# Designing an antibody Fv against a bacterial ribonucleoside-diphosphate reductase

Target sequence: MHAIIYTKPNCPKCRLTDARLSMPHTTRLATDDDYTRFRAKGYQSMPVVQVYRGGTVVDEWSDLQVDSINRWNHA

Starting Fv, numbered sequentially along each chain: VH: QVQLQESGPGLVKPSQTLSLTCTVSGYSITDIATWNWIRQHPGKGLEWIGYIDQSGSTEYNPSLKSRVTISRDTSKNQFSLKLSSVTAADTAVYYCARNDGVLDYWGQGTLVTVSS VL: DVVMTQSPLSLPVTLGQPASISCRSSQSIVDEFGDTLLEWFQQRPGQSPRLLIYGAIYRESGVPDRFSGSGSGTDFTLKISRVEAEDVGVYYCYQSVKLPYTFGQGTKLEIK

Folding the sequences together gives this model.
Amino acid sequence: MHAIIYTKPNCPKCRLTDARLSMPHTTRLATDDDYTRFRAKGYQSMPVVQVYRGGTVVDEWSDLQVDSINRWNHA
Amino acid sequence: QVQLQESGPGLVKPSQTLSLTCTVSGYSITDIATWNWIRQHPGKGLEWIGYIDQSGSTEYNPSLKSRVTISRDTSKNQFSLKLSSVTAADTAVYYCARNDGVLDYWGQGTLVTVSS
Amino acid sequence: DVVMTQSPLSLPVTLGQPASISCRSSQSIVDEFGDTLLEWFQQRPGQSPRLLIYGAIYRESGVPDRFSGSGSGTDFTLKISRVEAEDVGVYYCYQSVKLPYTFGQGTKLEIK
């Protein structure tokens, strides 16, 4: 299991998500193509987090989501 | 752990170029962050000078833009400040600082005095 | 430029009592994603600034829980629930929503 945290410059909630998420993860700056994909899914806030099992996304959220973070920290 | 350390001459003569270097350890300057210079005048508050980001792009405070250059040396994990045509008004403590979404790590600061 | 105005500029406090510092921005410091880009820093005598609070309300790791931030839009507050001797120093608010990034003038906290 590995998470990708999509960030923006100057992002308090991205930094907080990165700091609190204890499962294996990496951080990426969102590209314009990433923003297009995220907006198509209805995500308008940062961060966007995707949790992968192998090549498959098994969980996904946007914004600061304490319940989602806690779920993966206890998994 | 991330550490930042300023270095450079503490005394600069008027009209010369102030030149400082920040050495970064514990984090690559090519990883996601902006690398900032901030100064503090004697008995006064803090002034943001500018930054260089992970790709080498820069932004400068318009009040200093004509005199400031921020650059980096990725092989040494360092970024640098040059401020040209200095006057006594440029006397300050100069800090380097990392922004990884917020300004979280600062160097210890170095006093630069502009005097004949 | 976004002007950050702190009040008071000098804050004498009795040891063990609460302290409150106001920061007001000349325009909204909420970005297009809804984030409030406000940070609070502590500068102890002879030291560099230290991050206390980011995003107006989030406490940095290692900062005692007697420090808290609040506010939204243009009006922000840093509170210390019980002032300790080690809290002496100058406190700054800072915005990073619009270039040039700007600091408040500082609030000097002293034990009286």

All structures and binding changes here come from computation, and none is measured in the lab.

## Light CDR-L1 and the target's lysines

What is the expected effect of light F33T on binding?

Result: It is expected to weaken binding greatly, so the starting design remains the baseline. Light F33 rests against target K8, Y35 and M46, while the threonine variant yields no reliable model of the complex. A small polar side chain probably cannot cover this patch as the ring does.

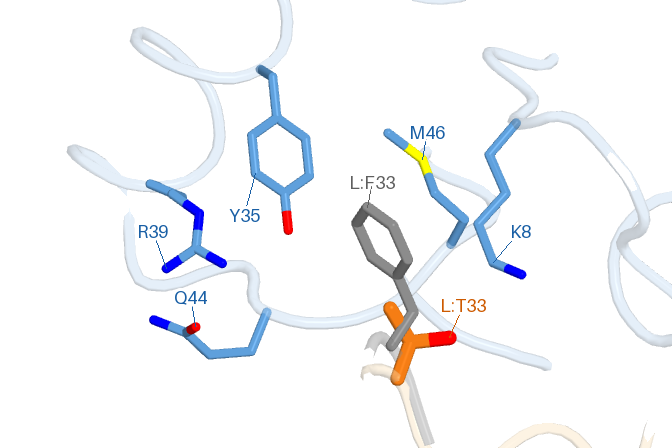
Light F33T near target K8, Y35, R39, Q44 and M46, with the old side chain gray, the new one orange and target residues blue. Each close-up shows one of several predicted models, with close polar atoms joined by dashes; only those that persist from model to model count as bonds in the text.

What is the net effect on binding of light D35Y?

Result: A large predicted loss. Light D35 forms salt bridges with target K8 and K13 and lies against P12. With tyrosine, the Fv cannot be placed on the target with confidence, plausibly because a bulky neutral ring offers the lysines no opposite charge.

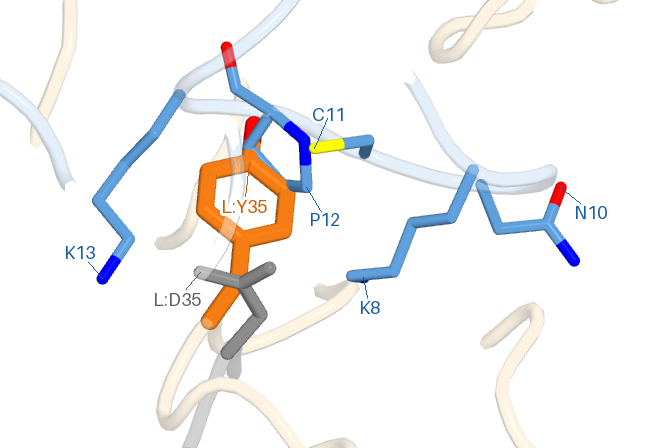
Light D35Y laid onto the earlier design's pose, with target K8, N10, C11, P12 and K13.

## Heavy CDR-H3 around target R15

How does the heavy D104Y variant stack up against the baseline?

Result: Far behind it in predicted binding. Heavy D104 sits against target R15 and forms a salt bridge with it, whereas tyrosine only grazes the arginine. The loss of that charge pair is the likely cost.

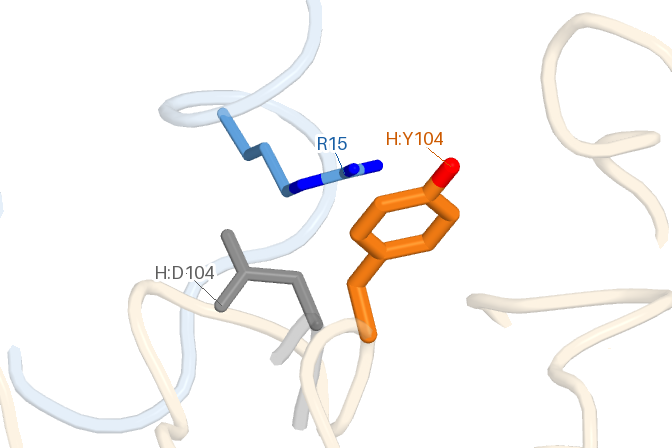
Heavy D104Y beside target R15.

What is heavy D100Y expected to do to binding?

Result: It is expected to enhance binding, and this variant becomes the baseline. Heavy D100 also has a salt bridge with target R15. Tyrosine gives that up, but hydrogen-bonds to target D18 and T27 and packs against D18. Since heavy D104 and light E60 already pair with R15, this position may be better spent on a side chain that reaches other partners.

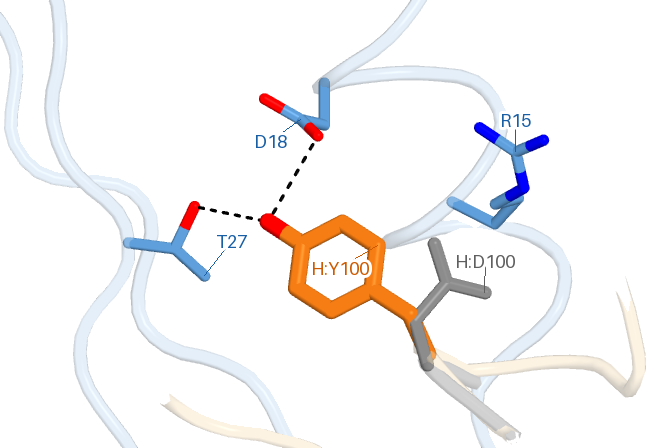
Heavy D100Y with target R15, D18 and T27.

What net change in binding comes with heavy V102W?

Result: A steep loss is predicted. Heavy V102 touches target R15, and tryptophan extends that contact to P12 and L16, while heavy Y100 gains packing and a backbone hydrogen bond with R15. However, heavy G101 loses its backbone hydrogen bond to target C11, heavy Y100 its bond to T27, and heavy I32 its contact with R28. The large ring seems to shift the loop, at a cost the added contact cannot repay.

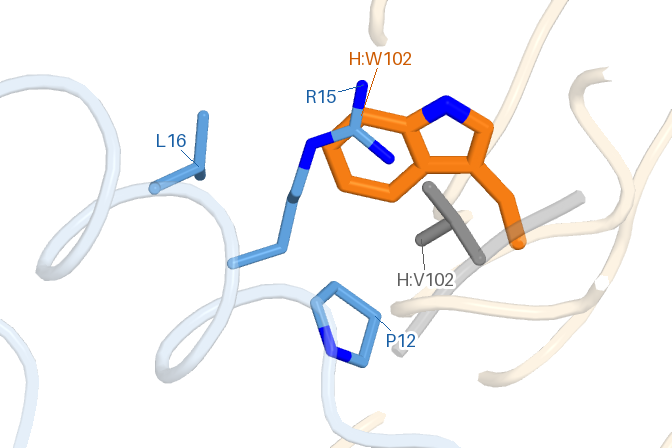
Heavy V102W with target P12, R15 and L16.

## CDR-L1 and the heavy-chain loops

Where does the light D31E variant stand against the baseline?

Result: Far behind it in modelled binding. Glutamate keeps the salt bridge that light D31 makes with target K8, but light F33 loses contact with target M46, and light Y58 with K13. The longer side chain may hold its charge pair only by displacing nearby parts of the light chain.

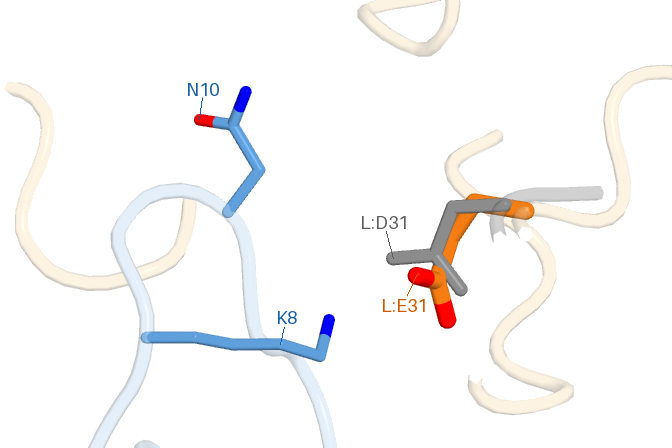
Light D31E near target K8 and N10.

What effect should heavy Q54M have on binding?

Result: Essentially none is expected, and the baseline keeps glutamine. Either side chain at this CDR-H2 position only brushes target L29, so making it more hydrophobic probably buries little extra surface.

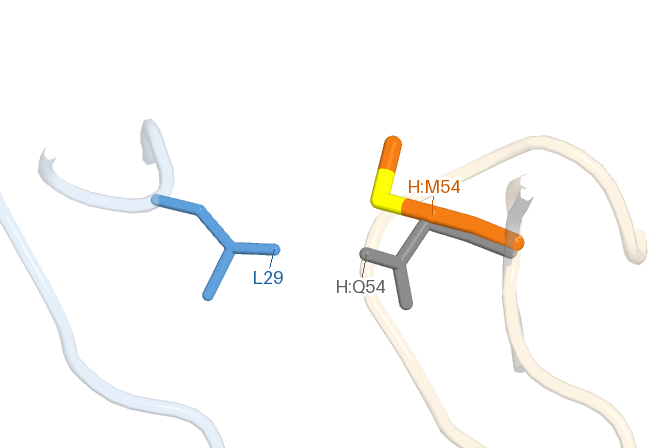
Heavy Q54M beside target L29.

What is the net effect of heavy G101F?

Result: A predicted gain in binding, which makes this variant the baseline, with heavy Y100 carried forward. Heavy G101, in CDR-H3, offers only a hydrogen bond from its backbone to that of target C11. Phenylalanine preserves it and settles against target T7, C11, C14, R15 and T27.

Heavy N99 also gains a hydrogen bond to the backbone of target P9, and heavy Y100 a backbone hydrogen bond with R15, although heavy I32 leaves T27. The ring appears to fill space that glycine leaves empty, between the target's cysteines and its strand threonines.

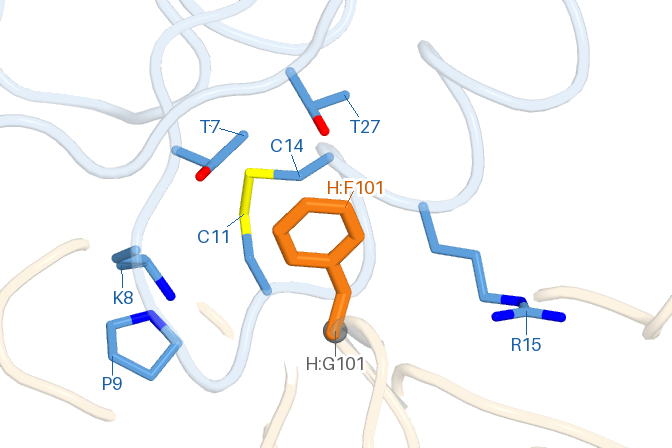
Heavy G101F among target T7, K8, P9, C11, C14, R15 and T27.

## CDR-L1, CDR-H1 and the light framework

How does the light D35W variant compare with the baseline?

Result: It falls far behind in predicted binding. Tryptophan lies against target C11, K13 and M46, in place of the aspartate's salt bridges with K8 and K13 and its contact with P12. Heavy F101 picks up target K8, and light F33 picks up Q44 and S45, but heavy N99 loses its bond to P9 and light Y58 its contact with P12. The new packing seems a poor substitute for charge pairing.

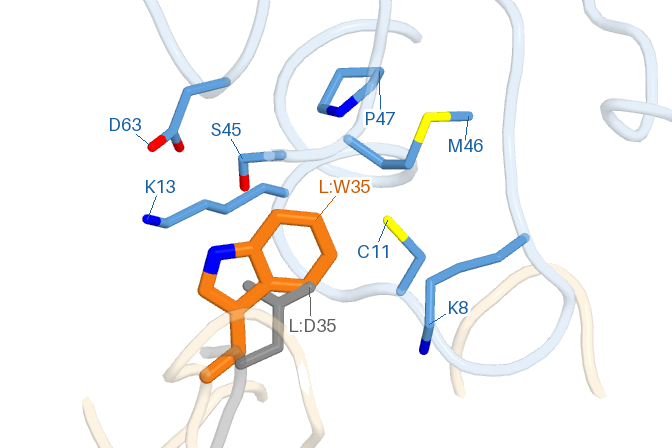
Light D35W with target K8, C11, K13, S45, M46, P47 and D63.

What is the expected effect of heavy I32L?

Result: Binding is expected to stay about the same, so the replacement is not kept. In CDR-H1, isoleucine rests on target R28 and L29, and leucine on T27 and L29. These similarly sized side chains apparently cover the strand about equally well.

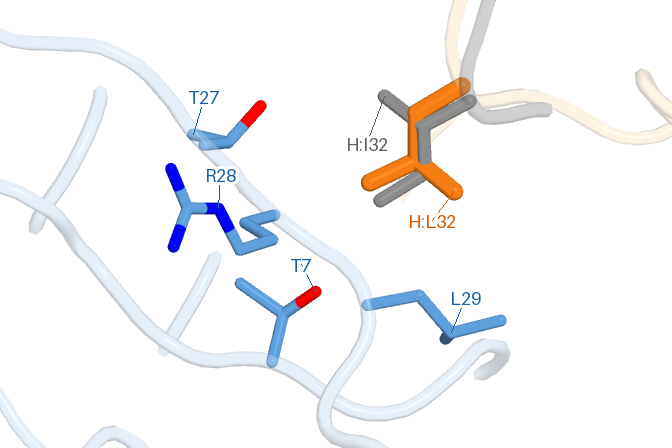
Heavy I32L beside target T7, T27, R28 and L29.

What does light D35R do to binding overall?

Result: It brings a large predicted loss. No trustworthy binding arrangement emerges, so there are no new contacts to read. Arginine puts a long, positive side chain where aspartate pairs with target K8 and K13, and repulsion probably adds to the cost of the missing salt bridges.

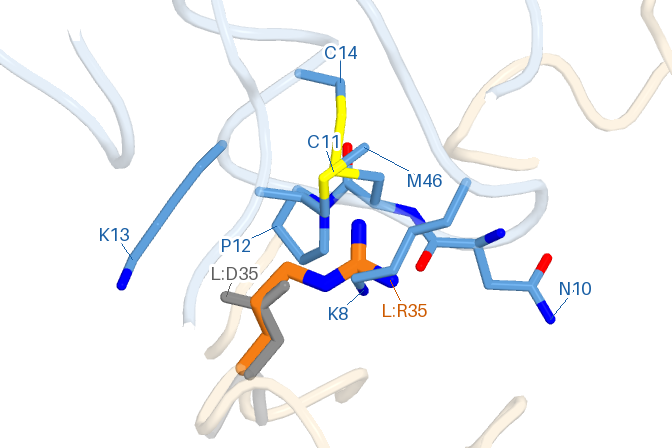
Light D35R laid onto the earlier design's pose, with target K8, N10, C11, P12, K13, C14 and M46.

How does the light Y54W variant stack up?

Result: Behind the baseline in predicted binding. Light Y54, a framework residue, lies against target P12 and R15, and tryptophan keeps these while adding L16. Heavy R98 is no longer close to the like charge of R15, which should help, but heavy Y100 loses its backbone hydrogen bond with R15 and heavy F101 its contact with T27. The wider ring may disturb how CDR-H3 sits.

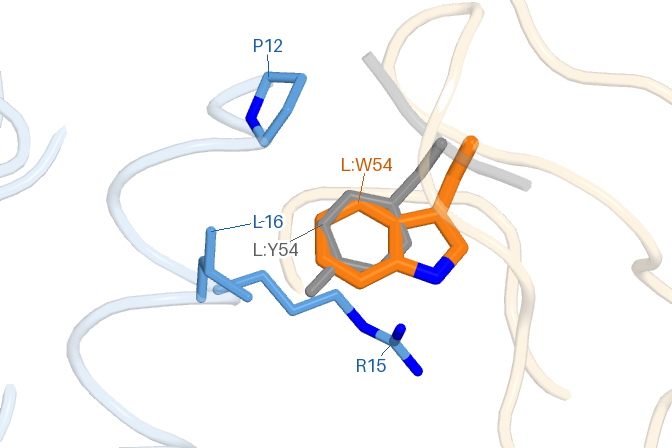
Light Y54W with target P12, R15 and L16.

What is expected of light D35Y now that heavy Y100 and F101 are in place?

Result: Binding is again expected to drop sharply. This time tyrosine can be modelled against target K13 and M46, with a hydrogen bond to the M46 backbone, but the salt bridges with K8 and K13 are gone. Heavy F101 gains target K8 and loses T27, and light F33 loses M46. Every replacement tried for light D35 both adds bulk and removes the negative charge, so either or both may be responsible.

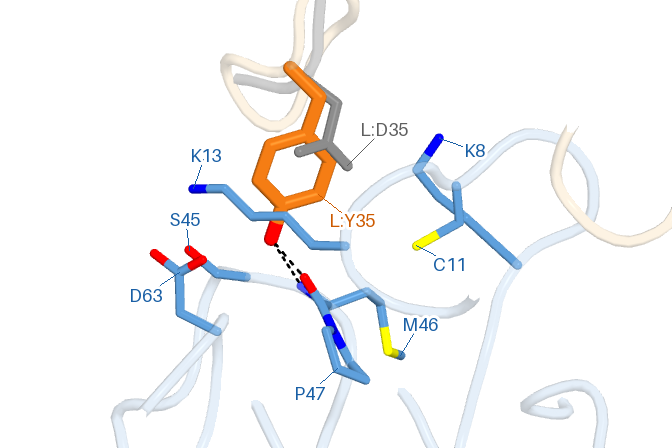
Light D35Y with target K8, C11, K13, S45, M46, P47 and D63.

## CDR-H3 and CDR-L1 near the target's K8 to C11 loop

What is the net effect of heavy F101Y on binding?

Result: No clear change is predicted, and phenylalanine stays. Tyrosine keeps the backbone bond to target C11 and much of the packing, touches K8, and hydrogen-bonds to T7 and T27. Meanwhile, heavy Y100 loses its own bond to T27. The polar gains and losses may cancel, which suggests that the shared aromatic ring is what counts.

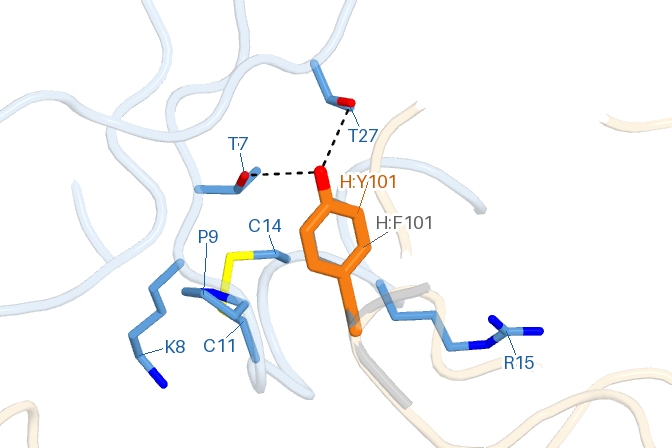
Heavy F101Y among target T7, K8, P9, C11, C14, R15 and T27.

How does the light D31L variant fare against the baseline?

Result: It trails in modelled binding. Leucine cannot form the salt bridge with target K8 and hardly reaches it. Light F33 shifts from K8 toward target Q44 and S45, light D35 loses its salt bridge with K13, and heavy F101 leaves T27, while heavy V102 gains P12.

As with glutamate, neighbouring contacts change, suggesting that aspartate helps position CDR-L1. The contacts do not explain why leucine costs less than glutamate, which keeps the charge.

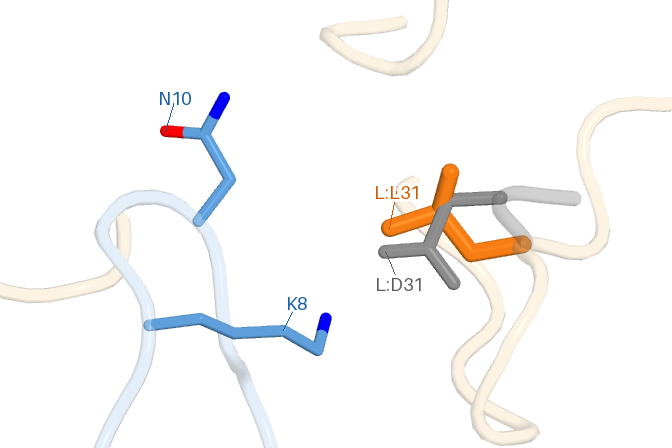
Light D31L near target K8 and N10.

What effect is heavy V102P expected to have?

Result: It is expected to diminish binding greatly. Proline touches target R15 just as valine does, but heavy F101 loses its backbone bond to target C11, and heavy N99 its bond to P9. Proline's constrained backbone probably reshapes the loop. Tryptophan here also breaks the bond to C11, so valine may matter mainly for letting its neighbours sit well.

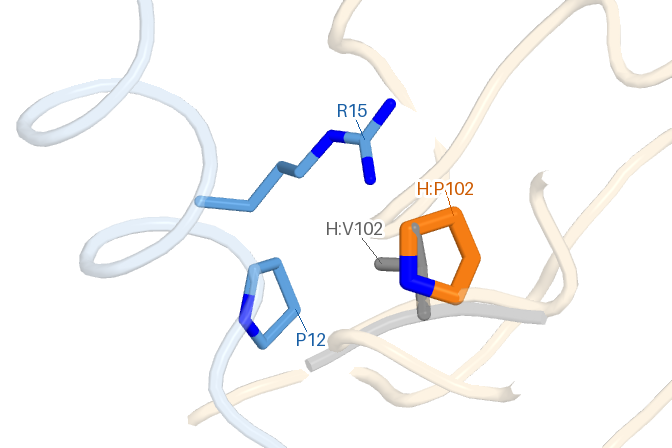
Heavy V102P beside target P12 and R15.

## What this target wants from a binder

The best design carries heavy D100Y and G101F. It is predicted to bind far better than the starting Fv, with a confidently modelled interface.

Final design: VH: QVQLQESGPGLVKPSQTLSLTCTVSGYSITDIATWNWIRQHPGKGLEWIGYIDQSGSTEYNPSLKSRVTISRDTSKNQFSLKLSSVTAADTAVYYCARNYFVLDYWGQGTLVTVSS VL: DVVMTQSPLSLPVTLGQPASISCRSSQSIVDEFGDTLLEWFQQRPGQSPRLLIYGAIYRESGVPDRFSGSGSGTDFTLKISRVEAEDVGVYYCYQSVKLPYTFGQGTKLEIK

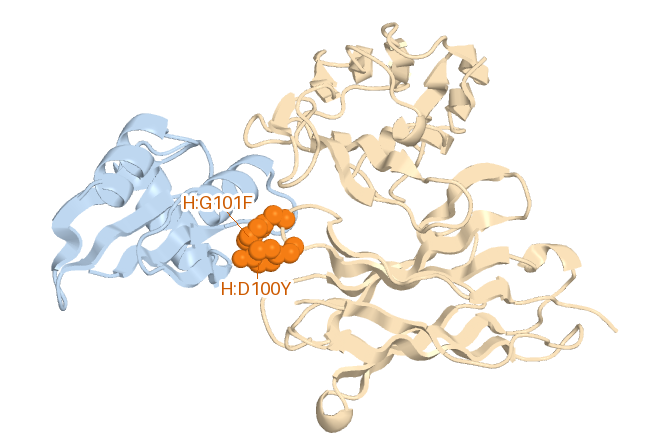
The whole final complex, with the target pale blue, the binder pale orange and side chains that differ from the start as orange spheres.

In heavy CDR-H3, the predictions favor tyrosine at 100, reaching target D18 and T27, and phenylalanine or tyrosine at 101, lying against C11 and C14. They favor valine at heavy 102, which leaves the backbone bond to target C11 intact, and aspartate at heavy 104, paired with R15.

On the light chain, they favor short acidic side chains at 31 and 35, facing the target's lysines, with phenylalanine at 33 against target K8, Y35 and M46, and tyrosine at 54 against P12 and R15. Heavy N99 and light S96 and Y101 hydrogen-bond to target N10, and light E60 pairs with R15, though these positions are untested. Heavy 32 and 54 tolerate the replacements tried, with no predicted gain.

The predictions argue against removing the acids at light 31, light 35 or heavy 104, lengthening light D31, shrinking light F33 to threonine, enlarging light Y54, or putting tryptophan or proline at heavy 102. Added bulk appears to pay where it reaches unused target surface while preserving the bond to C11 and the charge pairs at K8 and K13.